# Mutations at the interface of a minibinder and a LUD domain

A leucine on an accessible strand of the target, a LUD domain-containing protein, lay at the centre of the site studied here, offering both its backbone and its side chain to a 77-residue minibinder. All structures, and the effect of every sequence change, were computed with a predictive model rather than measured.

Target sequence: MFAQFQSRLSAAGGVAHWAEDLAQAAEIIATHPALAEQRLIVPPAFAACQPWGALLPLLSARGIRLEEAMTPEHVADAPAGLSCASLAIAETGSVFLADNALAARIVGMLTLTHFVLVSAGQLVPLLDEAATLLQTLTRPGPQQQHYISLVTGPSRTADIERTLTIGVQGPRALCVIVVATPASDPSLFSSEEAKDRDNEQ

Starting binder sequence: MKSIKIGDIEVFLYKDENGDAVVTAKRGDDQIFLQPSATPEGAERFLHLLAKLAGLPDGDLTEEQKEFVEDYKEMLR

Structure prediction before any mutation:
């Protein structure tokens, strides 16, 4: 499924990477040419976004300065921005982004390279498999999402919103990172050394 | 610019300033955008997805919806 997603996204002018975990995702981001200035714009409250918030300390440990998006002037033409997607579609090379806050949406609209995280478990073969997610996200109530983008490659995904709100161009590059195991599993940091038995006994 | 309704969802089809086909969908305050590189196969599936979002039963598209899909496919060429 990832190979199809990668092929379709590449045909649309974007780039897809596979990461086994958040540490590998952090390495891909931190070594990317867009991070030459070691600046990365993140949406408000990204640290609380599970499982992706755990990526932020890993990026900081690699020298990346994380800046929370505030205004279009702050974000415009910044070298790199980071968002998370709710779903990825293999047949089209697309990702779903849902962000009610303008400060979150400008990360993808205004940065020069937009990094998008999605879990491998949220990569599906066909577009119509997104129906349940869309119904859930748009269900009336306090958690309702009002702005959902289906993004395929580096394009002007928010032309209408841009015209009405900001009047600036979308990102010039899109880099999607599909993460196999984004949630930290305590067993990944096995305590077998701690259970190294009373050595010696 | 072309438009159609699928239940309570209003769908708009147009070309942007770069000549790329753009589809937007609106239901009350909700907005859904589709990127220009959607394939002709994806166009039909997108309308089925919107039908599911509108709570319509699984089934064939209406004749008007089929025409809209063909218009969308034509713009993708």
């Amino acid at each position: 499924m990832f190979a199809q997603f990668q092929s379709r996204l590449s045909a649309a002018g974007g780039v897809a990477h596979w990461a086994e975990d958040l540490a590998q995702a952090a390495e891909i981001i931190a070594t990317h040419p867009a991070l030459a200035e070691q600046r990365l714009i993140v949406p408000p409250a990204f640290a609380a976004c599970q499982p992706w918030g755990a990526l932020l300390p890993l990026l900081s440990a690699r020298g990346i300065r994380l800046e929370e998006a505030m205004t279009p002037e702050h974000v415009a033409d910044a070298p790199a921005g980071l968002s998370c997607a709710s779903l990825a579609i293999a047949e089209t090379g697309s990702v779903f982004l849902a962000d009610n806050a303008l400060a979150a949406r400008i990360v993808g609209m205004l940065t020069l390279t937009h990094f998008v995280l999605v879990s491998a478990g949220q990569l599906v073969p066909l577009l119509d498999e997104a129906a349940t997610l869309l119904q859930t996200l748009t269900r009336p109530g306090p958690q309702q999402q009002h702005y959902i983008s289906l993004v395929t490659g580096p394009s002007r995904t928010a032309d209408i919103e841009r015209t009405l709100t900001i009047g600036v161009q979308g990102p010039r590059a899109l880099c999607v990172i599909v993460v196999a195991t984004p949630a930290s599993d305590p067993s990944l940091f096995s305590s077998e050394e701690a259970k190294d038995r009373d050595n010696e006994q | 610019m072309k438009s159609i309704k699928i239940g309570d969802i209003e769908v708009f089809l147009y070309k942007d300033e770069n000549g790329d086909a753009v589809v937007t969908a609106k239901r009350g305050d909700d907005q859904i955008f589709l990127q220009p590189s959607a394939t002709p196969e994806g166009a039909e599936r997108f309308l089925h997805l919107l039908a599911k979002l509108a709570g319509l039963p699984d089934g064939d598209l209406t004749e008007e919806q089929k025409e809209f899909v063909e218009d969308y496919k034509e713009m993708l060429r």

That leucine was target Leu150. The binder's fourth strand and following loop paired with the target backbone at His146, Ile148 and Leu150, while its first helix lay against target residues from Leu127 to Gln135. Each mutant of the binder was compared with the parent sequence, meaning the best design up to that point.

## The paired strand and its neighbouring helix

Mutation of aspartate 29 to asparagine was predicted to leave binding about the same. The aspartate had rested against target His146 from a binder loop, whereas the asparagine found no lasting partner in a shifted pose, so this contact appeared dispensable.

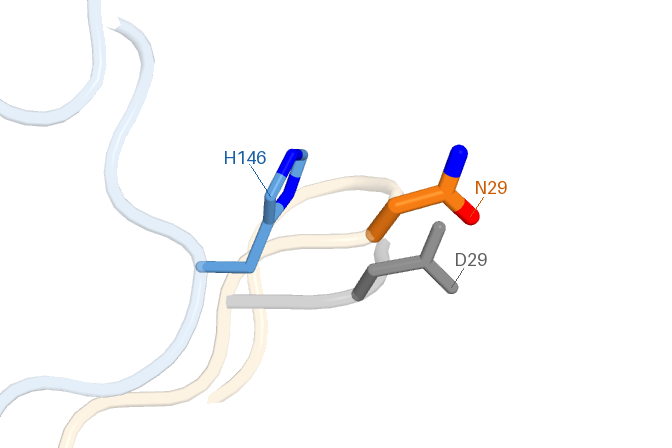
Aspartate 29 to asparagine beside target His146, with the old side chain in gray, the new one in orange and target residues in blue. Throughout, dashed lines are the polar contacts of just the one model drawn; some don't hold up in repeat predictions, and the text doesn't count them.

Changing glutamine 31 to arginine also made little difference to predicted binding. Both residues lay against target Tyr147 and formed backbone hydrogen bonds from the fourth strand to target His146 and Ile148. Such main-chain pairing can accommodate quite different side chains.

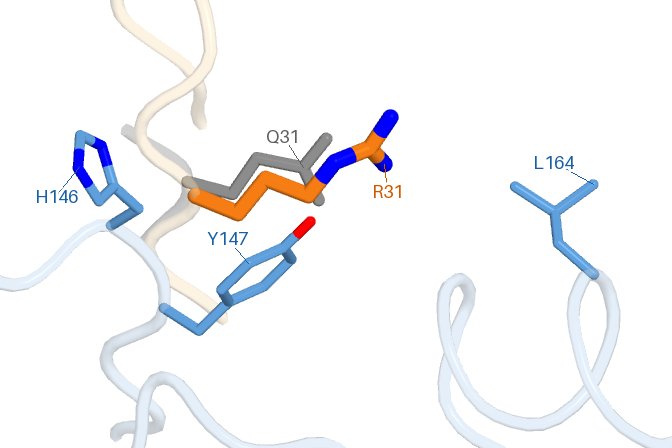
Glutamine 31 to arginine, with target His146, Tyr147 and Leu164.

A mutant combining aspartate 29 to asparagine with leucine 49 to glutamate was predicted to diminish binding greatly. No reliable arrangement of the complex emerged. Because the asparagine alone had been tolerated, the glutamate was the likely cause. Leu49, on the binder's first helix, had nestled among target Leu127, Ala130, Ala131 and Leu134, a nonpolar patch where burying a carboxylate would be costly.

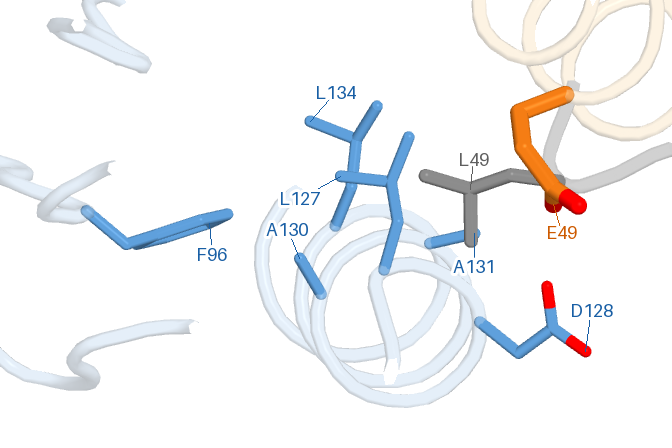
Leucine 49 to glutamate, with target Leu127, Ala130, Ala131 and Leu134.

Predicted binding held steady on mutation of lysine 52 to asparagine. The pose moved, and this helix position kept its backbone hydrogen bond to target Gln135 while exchanging contact with target Ala131 for a side-chain bond to the same glutamine. The gain and loss may have balanced.

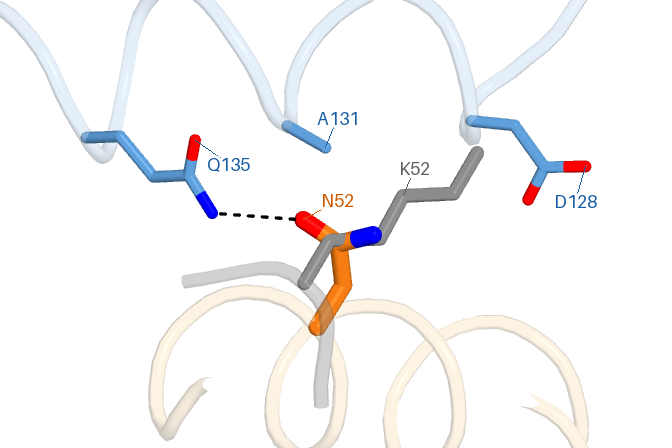
Lysine 52 to asparagine, with target Asp128, Ala131 and Gln135.

## The loop after the paired strand

Shortening glutamine 35 to asparagine was predicted neither to boost nor to diminish binding appreciably. The glutamine had touched target Val151, Thr152 and Thr157 and hydrogen-bonded to Ser155. In an altered pose, the asparagine retained only the backbone pairing with target Leu150.

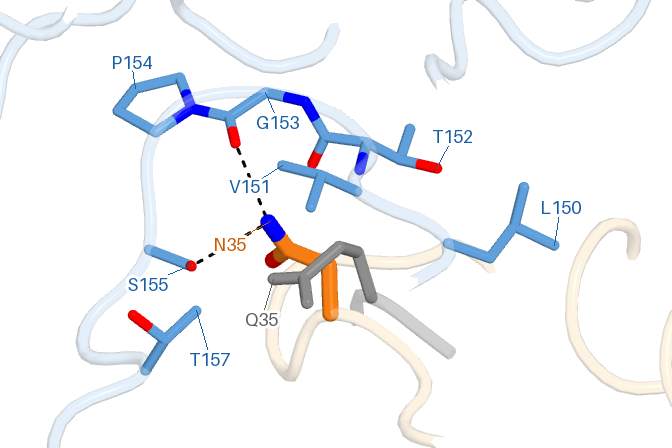
Glutamine 35 to asparagine, with target Leu150, Val151, Thr152 and Ser155.

Mutation of glutamine 35 to valine was likewise neutral for predicted binding. The binder shifted, and the valine touched only target Thr157, without the bond to Leu150. In this parent sequence, the glutamine's contacts seemed to contribute little.

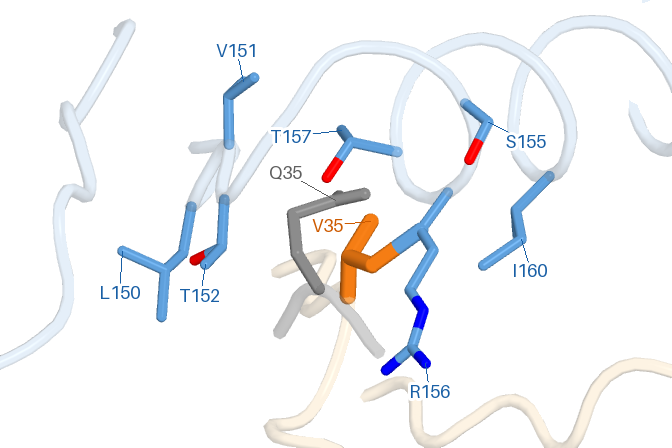
Glutamine 35 to valine, with target Leu150, Ser155 and Thr157.

## The target helix and adjoining strand

Changing arginine 27 to leucine left predicted binding much as before. This third-strand position lost its hydrogen bond to target Thr138. As the pose adjusted, binder Lys52 lost its bond to target Gln135 and binder Asp20 reached target Thr157, perhaps in compensation.

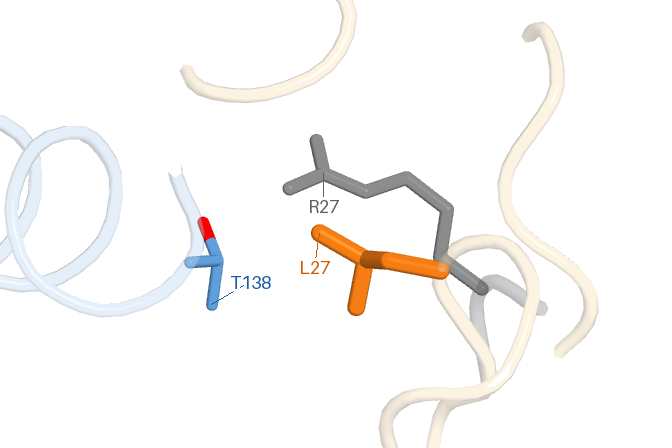
Arginine 27 to leucine, with target Thr138.

Little change in binding was predicted for leucine 53 to isoleucine, in the first helix. The leucine had contacted target Leu134 and Gln135; after a shift in pose, the isoleucine met only Leu134. Preserving that hydrophobic contact may have sufficed.

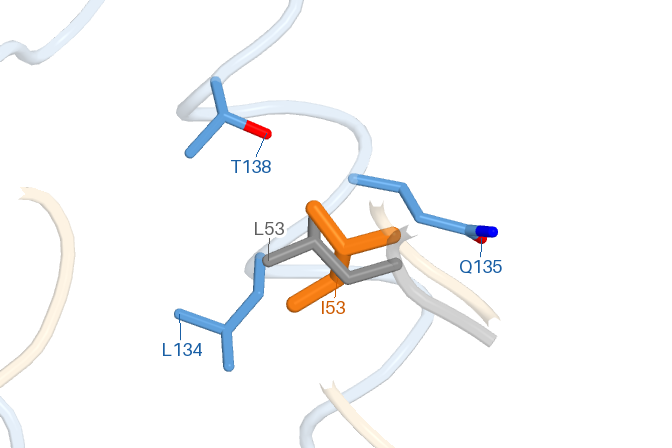
Leucine 53 to isoleucine, with target Leu134, Gln135 and Thr138.

Together, leucine 34 to tyrosine and lysine 52 to threonine had no clear effect on predicted binding. The pose changed, but the tyrosine lay against target Leu150 from the fourth strand, as the leucine had. The threonine only grazed target Ala131 and Gln135, again suggesting that the lysine was replaceable. The starting design therefore remained the parent sequence.

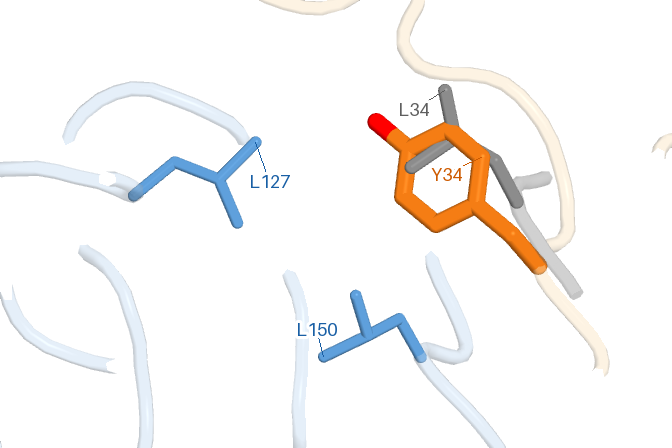
Leucine 34 to tyrosine, with target Leu127 and Leu150.

## The entrance to the paired strand

Mutation of aspartate 30 to serine was predicted to boost binding greatly, and this mutant became the parent sequence. Both residues touched target Thr138 and hydrogen-bonded to Gln144, but the serine bonded to the backbone of target Gln145 where the aspartate had bonded to His146. In the new pose, binder Ile32 settled against target Leu134 and Ile148, and the backbone of binder Asp29 bonded to target His146. Binder Leu34 lost its contact with target Leu150, and binder Lys52 its bond to target Gln135. A small, neutral hydroxyl is easier to bury than a carboxylate, which plausibly let the strand seat more snugly.

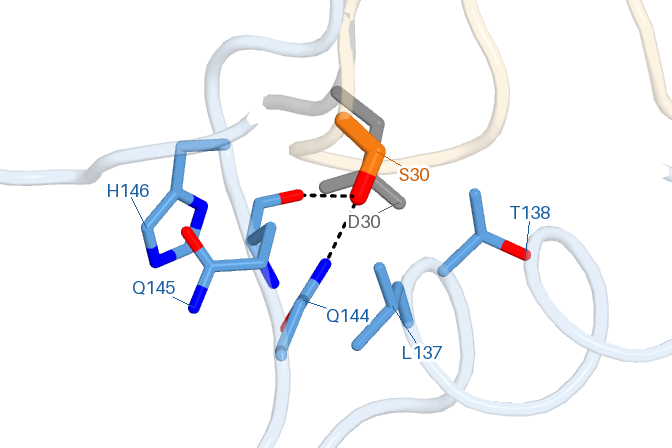
Aspartate 30 to serine, with target Thr138, Gln144, Gln145 and His146.

Adding glutamine 31 to glutamate and serine 37 to asparagine was predicted to boost binding, and both mutations were carried forward. Position 31 kept its backbone pairing with target His146 and Ile148, while loop position 37 had no persistent contact before or after. Elsewhere, binder Asp20 hydrogen-bonded to target Thr157 and binder Leu34 returned to target Leu150. The benefit may have been indirect, and could not be assigned to either mutation.

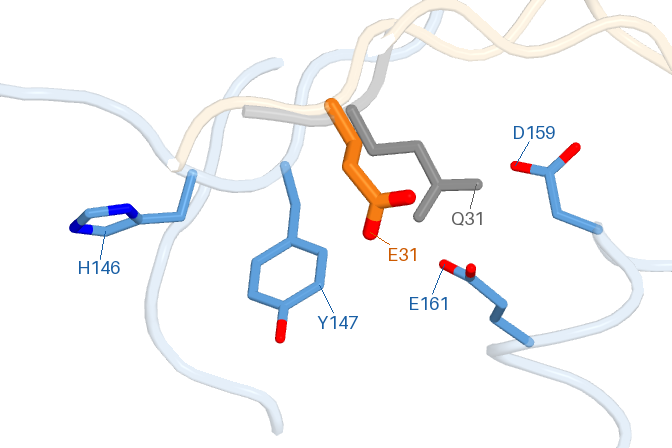
Glutamine 31 to glutamate, with target His146, Tyr147, Asp159 and Glu161.

## The face of the binder's first helix

A boost in binding was predicted for glycine 42 to glutamine, which joined the parent sequence. The glycine had made no stable contact, and the glutamine merely brushed target Thr152 and Arg156, although binder Arg45 now reached target Leu127. These contacts explained little; glutamine's greater preference for helices may have contributed.

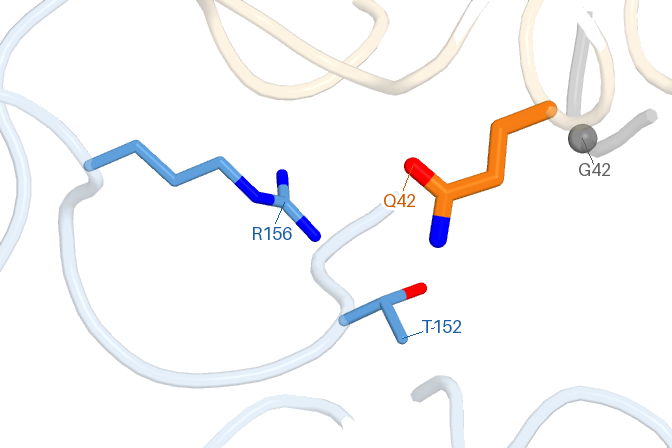
Glycine 42 to glutamine, with target Thr152 and Arg156.

Changing arginine 45 to proline was predicted to diminish binding. The salt bridge to target Glu91 disappeared, and contact with target Leu127 became marginal. Proline also lacks the amide hydrogen that supports a helix. A new hydrogen bond from binder Gln42 to target Thr152 apparently did not compensate.

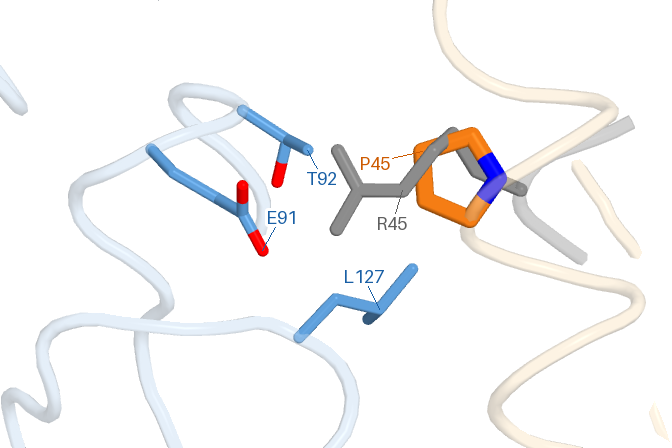
Arginine 45 to proline, with target Glu91, Thr92 and Leu127.

With leucine 49 to lysine, binding was predicted to diminish sharply. The lysine lay against target Asp128 and Ala131, abandoning Leu127, Ala130 and Leu134. The binder moved, gaining contacts through its Arg27 and Ser30, but its Gln35 lost bonds to the backbone of target Thr152 and Gly153. Since both charges had fared poorly at position 49, the patch probably required a nonpolar partner.

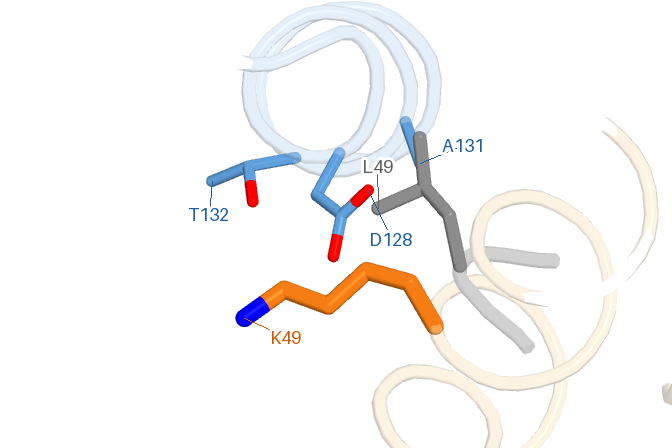
Leucine 49 to lysine, with the old binder laid onto the new pose beside target Asp128, Ala131 and Thr132.

The mutant carrying arginine 27 to tyrosine and phenylalanine 46 to tyrosine was predicted to bind about as well as the parent sequence. Binder Tyr27 leaned on target Thr138 in place of the arginine's hydrogen bond, and either ring at helix position 46 only skimmed target Leu150. Binder Leu49 gained contact with target Phe96, possibly offset by binder Asp58 approaching the similarly charged target Asp128. Neither mutation was retained.

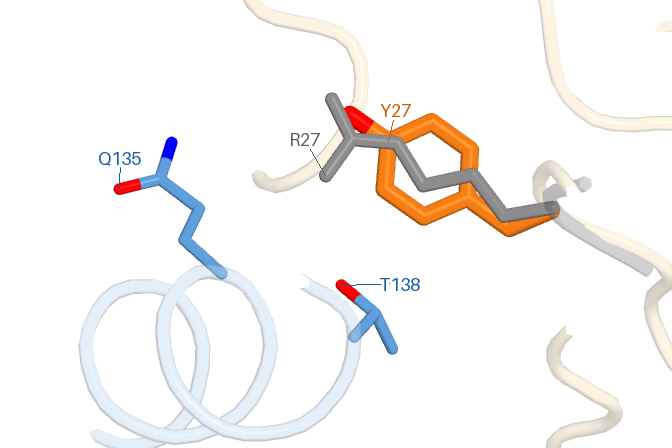
Arginine 27 to tyrosine, with target Gln135 and Thr138.

## The target's loops

Mutation of glutamine 35 to methionine was predicted to diminish binding severely. Backbone pairing with target Leu150 survived, but contact with target Val151 and Thr152 vanished, as did hydrogen bonds to the backbone of Thr152, Gly153 and Pro154. Binder Arg45 also left target Leu127. Methionine cannot reproduce an amide's hydrogen bonding. Asparagine and valine had been tolerated before the glutamine formed this network, so its importance probably depended on the newer pose.

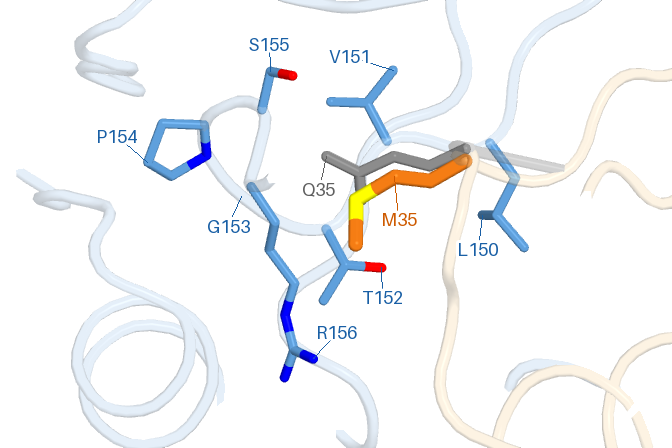
Glutamine 35 to methionine, with target Leu150, Thr152, Gly153 and Pro154.

Pairing glutamate 31 to isoleucine with arginine 45 to lysine left predicted binding essentially unchanged, and the parent sequence stood. The isoleucine preserved the backbone bonds to target His146 and Ile148. The lysine lost contact with target Leu127 but, unlike proline, kept the salt bridge to Glu91, suggesting that either positive side chain could serve.

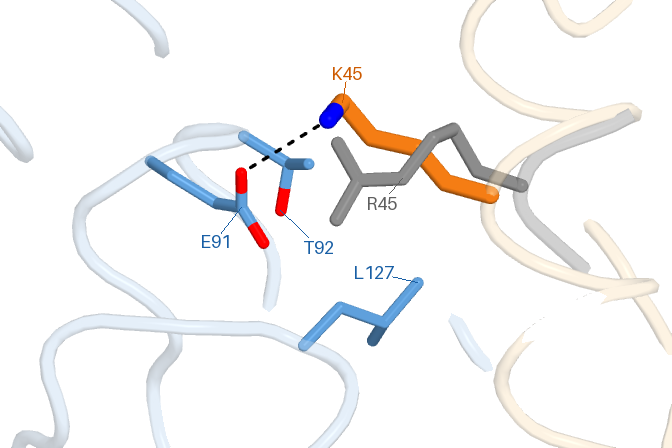
Arginine 45 to lysine, with target Glu91, Thr92 and Leu127.

No appreciable change in binding was predicted for aspartate 16 to glycine, and it was not kept. In this parent sequence the second-strand aspartate scarcely reached target Val168, so little seemed lost when glycine made no lasting contact.

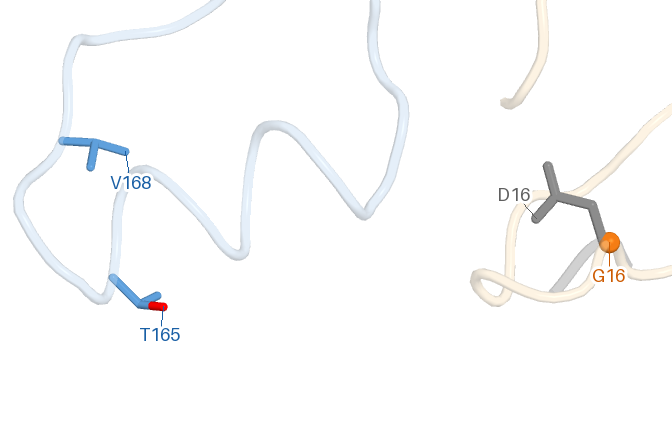
Aspartate 16 to glycine, with target Thr165 and Val168.

## The interface as a whole

The best design carried aspartate 30 to serine, glutamine 31 to glutamate, serine 37 to asparagine and glycine 42 to glutamine. Together these were predicted to boost binding greatly over the start, and the interface was modelled with confidence.

Final binder sequence: MKSIKIGDIEVFLYKDENGDAVVTAKRGDSEIFLQPNATPEQAERFLHLLAKLAGLPDGDLTEEQKEFVEDYKEMLR

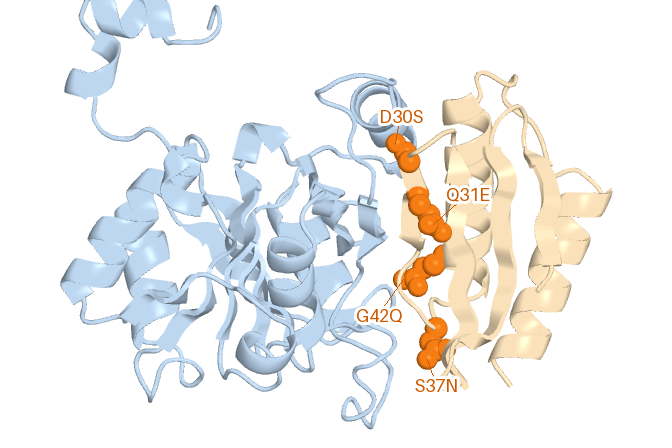
The final complex, with the target in pale blue, the binder in pale orange and side chains that differ from the start as orange spheres.

The predictions favored a binder whose positions 31, 33 and 35 paired through their backbones with target His146, Ile148 and Leu150, with considerable side-chain freedom at 31. They preferred a small, neutral serine over aspartate at binder position 30 and, in the later pose, a glutamine at 35 bonding to the target's loop backbone. Nonpolar side chains at binder positions 32, 34, 49 and 53 covered the hydrophobic surface around target Leu127, Leu134, Ile148 and Leu150. On the binder helix, glutamine was preferred to glycine at 42, and a positive charge at 45 suited target Glu91. The changes predicted to be worth avoiding were a charge of either sign at 49, proline at 45, and methionine in place of a well-bonded glutamine at 35.